# Designing a nanobody against DNA polymerase III subunit chi

This site on DNA polymerase III subunit chi, from an unclassified Ferrovum, posed a problem of mixed chemistry. Tryptophan, proline and aliphatic side chains lay among acidic residues and loop backbone, so a binder had to cover nonpolar surface without leaving polar groups buried and unpaired. Every structure and binding effect described here was computed rather than measured.

Target sequence: MTRIDFYTHVKDQVLVAQKLIQKAWEQKKTIWVRTATQHQAETLDALLWQINPTSVIPHCLSNDPIANEVPIVIDCAGQTPWHHDCLVNLHPERFDYFARFQRLLEIVSIDEQDRQAARLRFQYYRDRGFEIYTHDLSRK

Starting nanobody: EVQLVESGGGLVQAGGSLGLSCSASGLDFSSYSMGWYRQAPGKQREFVARIGYYGRINYADTVKGRFTISRDNAKNTVYLQMNSLKPEDTAVYYCSSFSPRGDQYWGQGTLVTVSS

Predicted structure:
């Protein structure tokens, strides 16, 4: 059953996503990332190429023709995932395939609309008996 | 054995241009993302540009509009055309390759010196 972790009060969703992706990759996990916009997907893609120049992690956008061979995929379109260790979610809507993953990492910004959307997702998961953990990043 | 060999480095005046190339062997080149990085004396290695498996390109903000990355899969070669060079572009430039599976390889580097 999917374990769900909410990271809340996030000032920079892309930077937190990068850190969570790095940790999951160090644990030898596949990672599916769902972004709210194509711009967000491209920003994260560029960051992952630049942040650790001597230890770049293998990743691509979901529309790259080789994406089915890459363990870390960044997707804006909401297409059907092909690996299911970790889902990192930056999108305000619930991902229809979330229950296929071993772990879901929800990243919730300080923006009020994003927080309101996240409360709906939290309620959805809670009402269905998923195991949920909350990490308040306002103190970091 | 994977080998990446840079060439084209040298001394150039500020405002000038220089073209770098990197020849790759021992890998299935068309399956690799290729990149350029640089390291100035006393500084950390930093990203310059990359060109992906299907030609998707990213540049560091400091070089956008001045540098152009390209690749020729038939020649197993990646290029970096550097225009409007500044003294702060002085560095050792490294070619790097990245497989979809996370293998990363580096060249030995080529020195670019931009004088005023």
């Amino acid at each position: 059953m999917t374990r769900i972790d909410f990271y809340t009060h996030v000032k920079d969703q892309v930077l937190v996503a990068q850190k969570l992706i790095q940790k999951a990759w160090e644990q030898k996990k596949t990672i599916w990332v769902r972004t709210a916009t194509q711009h967000q997907a491209e920003t994260l893609d560029a960051l992952l190429w630049q942040i650790n120049p001597t230890s770049v992690i293998p990743h691509c956008l979901s529309n790259d023709p080789i994406a089915n061979e890459v363990p870390i995929v960044i997707d804006c379109a909401g297409q059907t995932p092909w690996h299911h260790d970790c889902l990192v979610n930056l999108h305000p809507e619930r991902f229809d395939y979330f229950a296929r993953f071993q772990r879901l990492l929800e990243i919730v910004s300080i923006d009020e609309q994003d927080r309101q959307a996240a409360r709906l997702r939290f309620q959805y998961y809670r009402d269905r008996g998923f195991e949920i953990y909350t990490h308040d990043l306002s103190r970091k | 054995e994977v080998q990446l060999v840079e060439s084209g480095g040298g001394l150039v005046q500020a405002g000038g241009s220089l073209g770098l190339s990197c020849s790759a062997s021992g890998l299935d080149f068309s399956s690799y993302s290729m990149g350029w990085y640089r390291q100035a004396p006393g500084k950390q290695r930093e990203f310059v540009a990359r060109i992906g498996y299907y030609g998707r390109i990213n540049y560091a903000d400091t070089v956008k509009g001045r540098f152009t990355i390209s690749r020729d899969n038939a020649k197993n070669t990646v290029y970096l055309q550097m225009n409007s060079l500044k003294p702060e572009d002085t560095a050792v430039y490294y070619c790097s390759s990245f497989s979809p599976r996370g293998d990363q390889y580096w060249g030995q580097g080529t020195l670019v010196t931009v004088s005023s």

Numbering is sequential along each chain and follows no antibody scheme. Each design was made from, and compared with, the best one so far, called the reference.

## S33D and S99G

Combining S33D in CDR1 with S99G in CDR3 gave a predicted loss. Binder S33 had rested against target W49, while S99 only grazed target P58. The new design could not be placed reliably. A carboxylate beside the indole may have been costly, or glycine may have loosened CDR3.

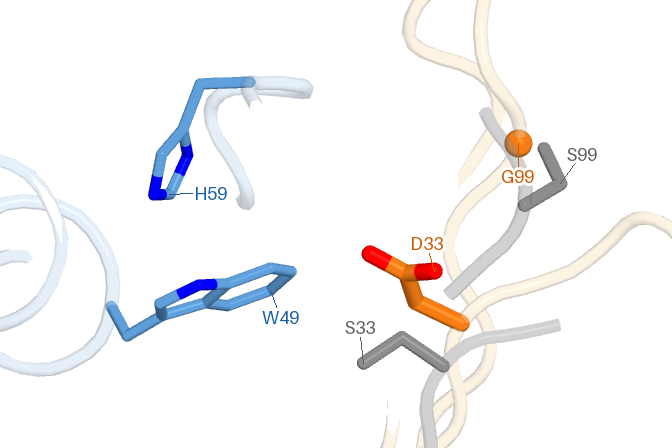
S33D and S99G are shown with target W49 and H59, with old side chains gray, new ones orange and target residues blue. Dashes in these pictures mark polar contacts in a single prediction; only those that persist from model to model count as bonds in the text.

## F98Y and Q104S

Predicted binding was weaker with the CDR3 substitutions F98Y and Q104S. Binder F98 had packed against target W49 and V56, and binder Q104 had hydrogen-bonded to the target backbone at P53 and V56. No dependable pose emerged. Serine may have been too short for those bonds, or the tyrosine hydroxyl unsuited to nonpolar surroundings.

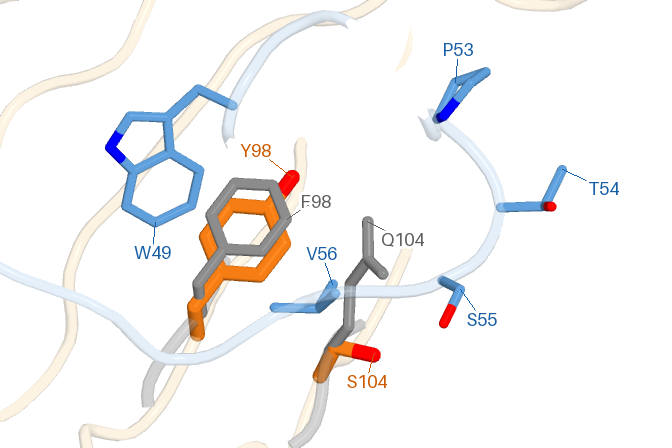
F98Y and Q104S are shown with target W49 and P53 through V56.

## Y53V and Y54S

Y53V with Y54S, both in CDR2, made a poorer predicted binder. The tyrosines had lain against target I66 and P65, respectively. Smaller side chains plausibly covered less of that loop, although the new pose was too uncertain to show this.

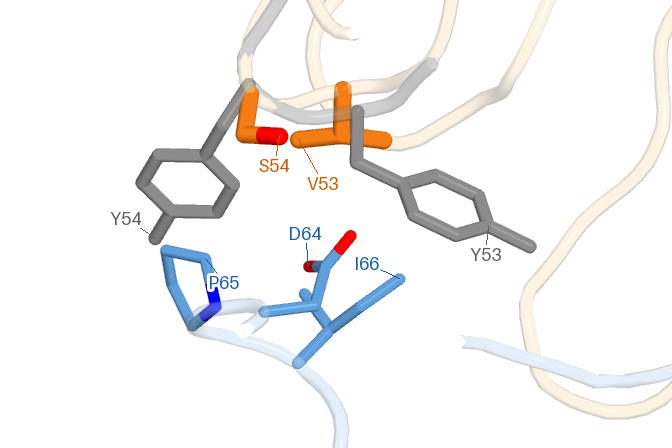
Y53V and Y54S appear with target D64, P65 and I66.

## R101S

The CDR3 substitution R101S brought a predicted loss, leaving the starting nanobody as the reference. The arginine had only brushed target P58 and E69, and the serine design had no reliable placement. Such light contacts explained little, though longer-range attraction to E69 may have mattered.

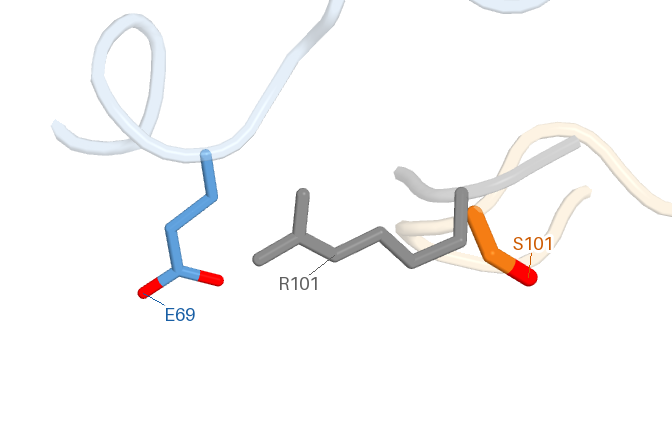
R101S is laid onto the reference pose with target E69.

## S31T and N58L

S31T in CDR1 and N58L in CDR2 produced a large predicted gain, and both were carried forward. Binder N58 had skimmed target D45, A46 and W49, whereas leucine packed against target W49, Q50 and P53. Binder T31 lightly touched target I66, where serine had made no steady contact.

The pose also moved. Framework Y37 gained a hydrogen bond to the backbone of target P53 and packing against T54, while framework F47 shifted from target Q50 to P53. Binder R50 lost its salt bridge to target D45, and binder Y54 left target P65. Replacing a polar amide with hydrocarbon beside tryptophan and proline seemed the likelier source of the gain, but the substitutions were not tested separately.

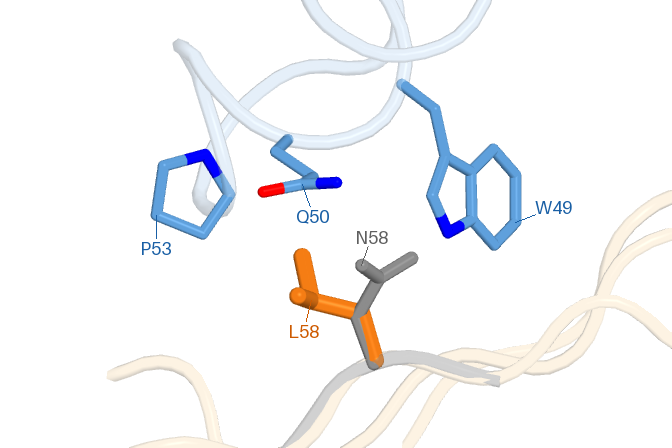
N58L is shown with target W49, Q50 and P53, with the old binder laid onto the new pose.

## I51T and L58I

Against the new reference, the CDR2 pair I51T and L58I caused a large predicted loss. Binder I51 had been marginal to target W49, while L58 had fitted against target W49, Q50 and P53. No trustworthy pose remained. Isoleucine branches closer to the backbone and may have fitted badly, but threonine at 51 could also have disturbed the nanobody's own packing.

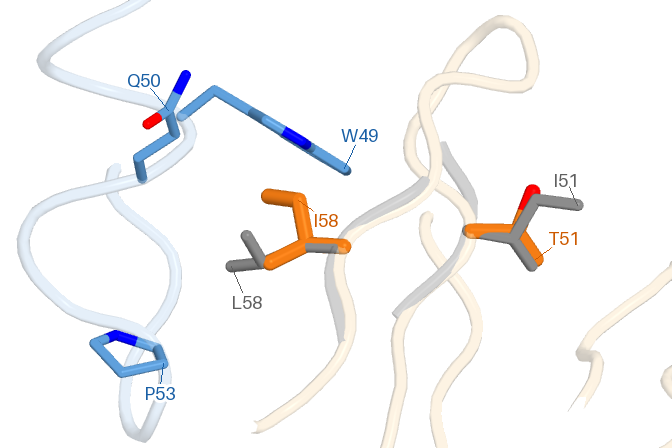
I51T and L58I are laid onto the reference pose with target W49, Q50 and P53.

## L58T

L58T alone made predicted binding much weaker. Leucine's packing against target W49, Q50 and P53 gave way to an uncertain placement. Threonine, being shorter and polar, probably could not cover the same patch.

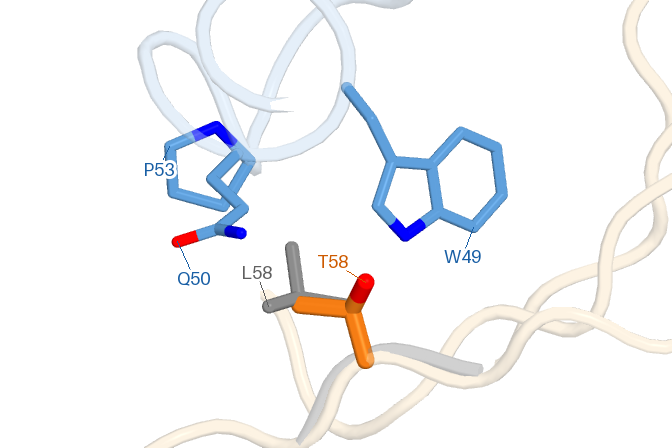
L58T is overlaid on the reference pose beside target W49, Q50 and P53.

## L58W

L58W yielded a far poorer predicted binder. No convincing pose replaced the one in which leucine met target W49, Q50 and P53. The indole may have been too bulky, which, taken with the threonine result, suggested that this position needed a particular shape as well as a nonpolar surface.

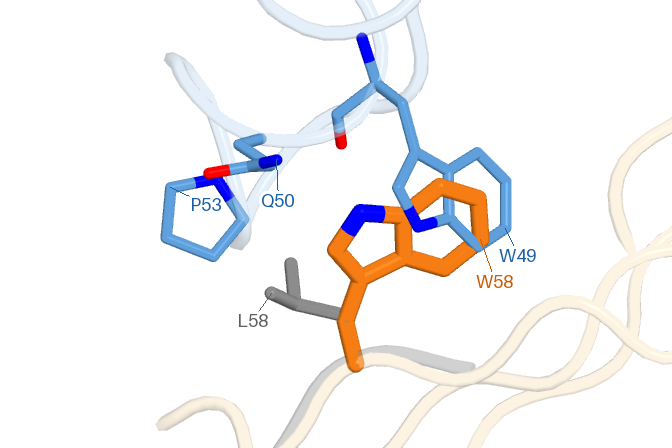
L58W is laid onto the reference pose with target W49, Q50 and P53.

## F98M

F98M left predicted binding essentially unchanged and was not retained. Methionine kept phenylalanine's contact with target V56 and also reached target I57. As the pose shifted, binder F47 returned from target P53 to Q50, binder Y54 met target P65, and binder L58 met target A46. Framework Y37 lost its hydrogen bond and packing. These exchanges apparently cancelled out.

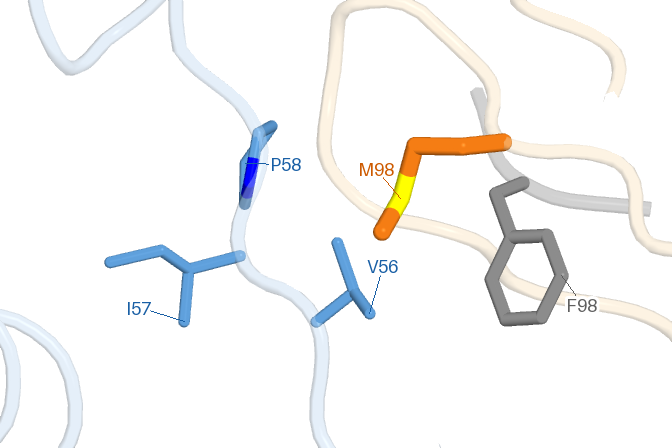
F98M appears with target V56, I57 and P58.

## Y54K and I57T

Predicted binding became much stronger with Y54K and I57T in CDR2, and this design became the reference. Binder Y54 had only grazed target D45 and D64, whereas lysine formed a salt bridge with D64. Binder position 57 touched target W49 lightly both before and after, and binder R50 gained a hydrogen bond to the backbone of target N52. The new charge pair offered the simplest explanation, though I57T may have contributed.

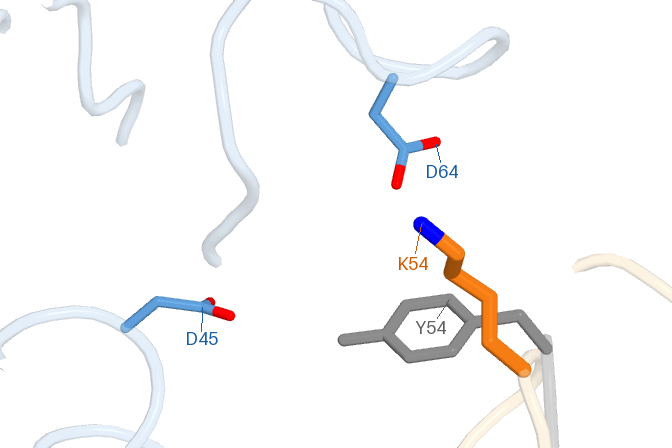
Y54K is shown with target D45 and D64.

## I51R and G52D

A predicted loss followed I51R and G52D in CDR2. Binder position 51 remained marginal to target W49, while D52 packed against that tryptophan, which glycine had scarcely reached. Binder L58 also regained packing there. The added contact may have been outweighed by the cost of shielding a carboxylate from water, or of replacing a nonpolar isoleucine with arginine.

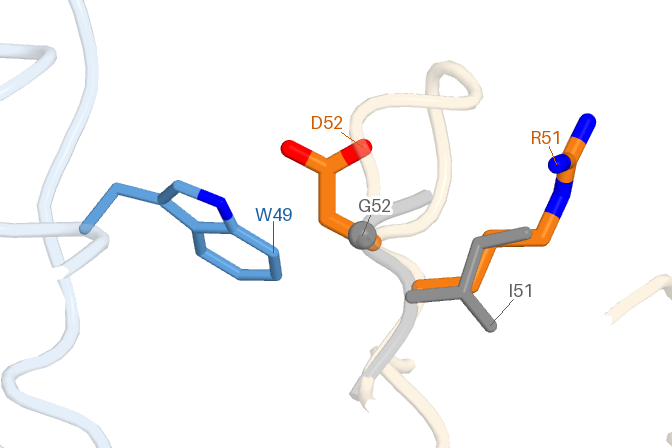
I51R and G52D appear with target W49.

## R56K and L58K

R56K together with L58K made a much poorer predicted binder. In the reference, binder R56 paired with target D45 and lay against W49, while binder L58 covered target Q50 and P53. The new design had no credible pose. Lysine kept the charge at 56 but lacked arginine's flat guanidinium, and at 58 it introduced charge into a packing contact, so either could have been responsible.

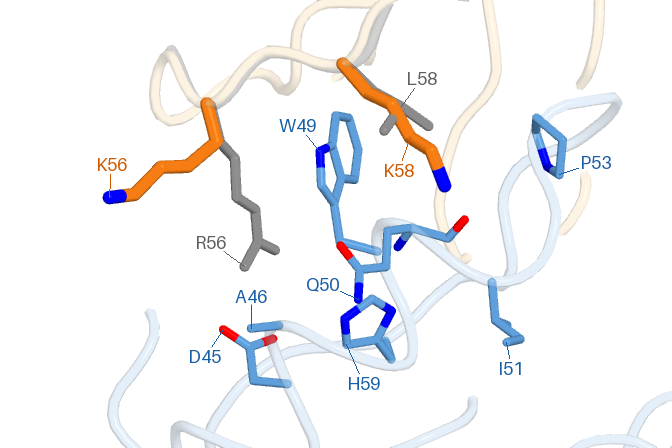
R56K and L58K are laid onto the reference pose with target residues including D45, W49, Q50 and P53.

## T31S and R56Y

T31S and R56Y led to a large predicted loss. Tyrosine gave up the salt bridge to target D45 and only brushed W49, while serine at 31 retained little of threonine's packing against target I66. The pose moved, and binder L58 came away from target P53. Losing arginine's combination of charge and packing probably mattered, but so might the missing threonine methyl.

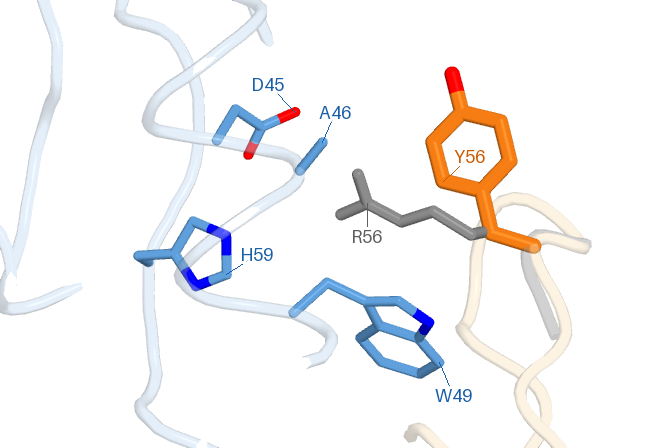
R56Y is shown with target D45, A46, W49 and H59.

## F98V

With F98V, predicted binding was far weaker. Valine still met target V56 and added contact with W49, so local contacts did not explain the result. Elsewhere, binder Y37 lost its packing against target T54, and binder R50 lost its bond to the backbone of target N52. Since methionine had been tolerated in an earlier reference, this position may have needed a longer side chain to support the surrounding interface.

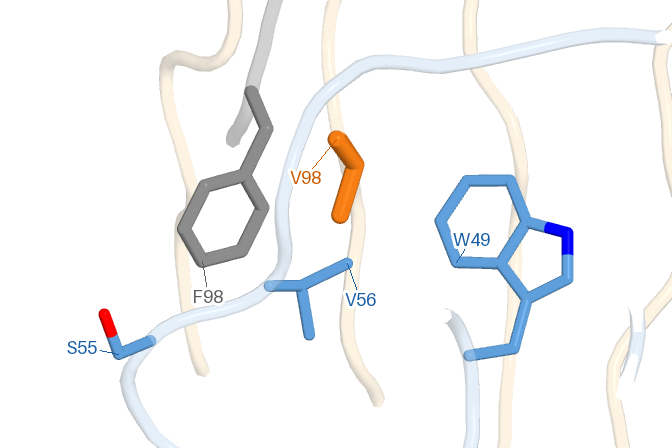
F98V appears with target W49, S55 and V56.

## S33T

S33T in CDR1 gave a predicted gain and was kept. Serine had only skimmed target W49 in this reference, whereas threonine packed against it. Binder L58 also settled onto W49, although binder R50 lost its bond to the backbone of target N52. The extra methyl probably filled space beside the indole without the charge that aspartate had brought.

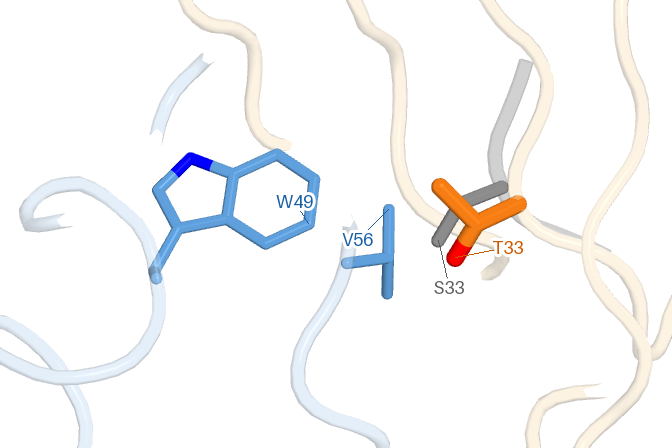
S33T is shown with target W49 and V56.

## The final design: S31T, S33T, Y54K, I57T and N58L

The S33T design was the best overall, a far better predicted binder than the starting nanobody, with a confidently modelled interface.

Final sequence: EVQLVESGGGLVQAGGSLGLSCSASGLDFSTYTMGWYRQAPGKQREFVARIGYKGRTLYADTVKGRFTISRDNAKNTVYLQMNSLKPEDTAVYYCSSFSPRGDQYWGQGTLVTVSS

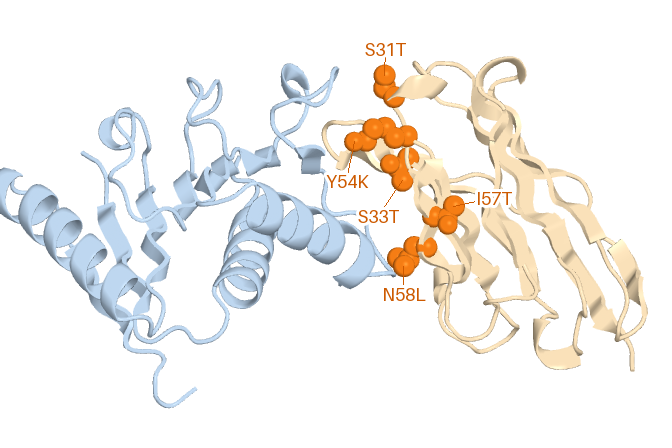
The final complex shows the target in pale blue and the binder in pale orange, with side chains that differ from the start as orange spheres.

## What the predictions favored

The modelled interface centered on target W49. Binder T33, R50, R56 and L58 packed around it, and the backbone of binder T57 hydrogen-bonded to it. Binder Y37, F47, R50 and F98 held the target loop from P53 to V56, while binder T31, Y53 and P100 covered target I66. Salt bridges joined binder K54 to target D64 and binder R56 to target D45, and R56 also hydrogen-bonded to target H59.

On the binder, the predictions favored leucine at 58, a small neutral threonine at 33, and a sizeable nonpolar side chain such as phenylalanine or methionine at 98. Lysine at 54, arginine at 56, threonine at 31 and tyrosine at 53 were also favored, though only on the evidence of paired substitutions. The predictions argued against threonine or tryptophan at 58 and valine at 98, and more tentatively against charge at 58 or acidic side chains beside target W49.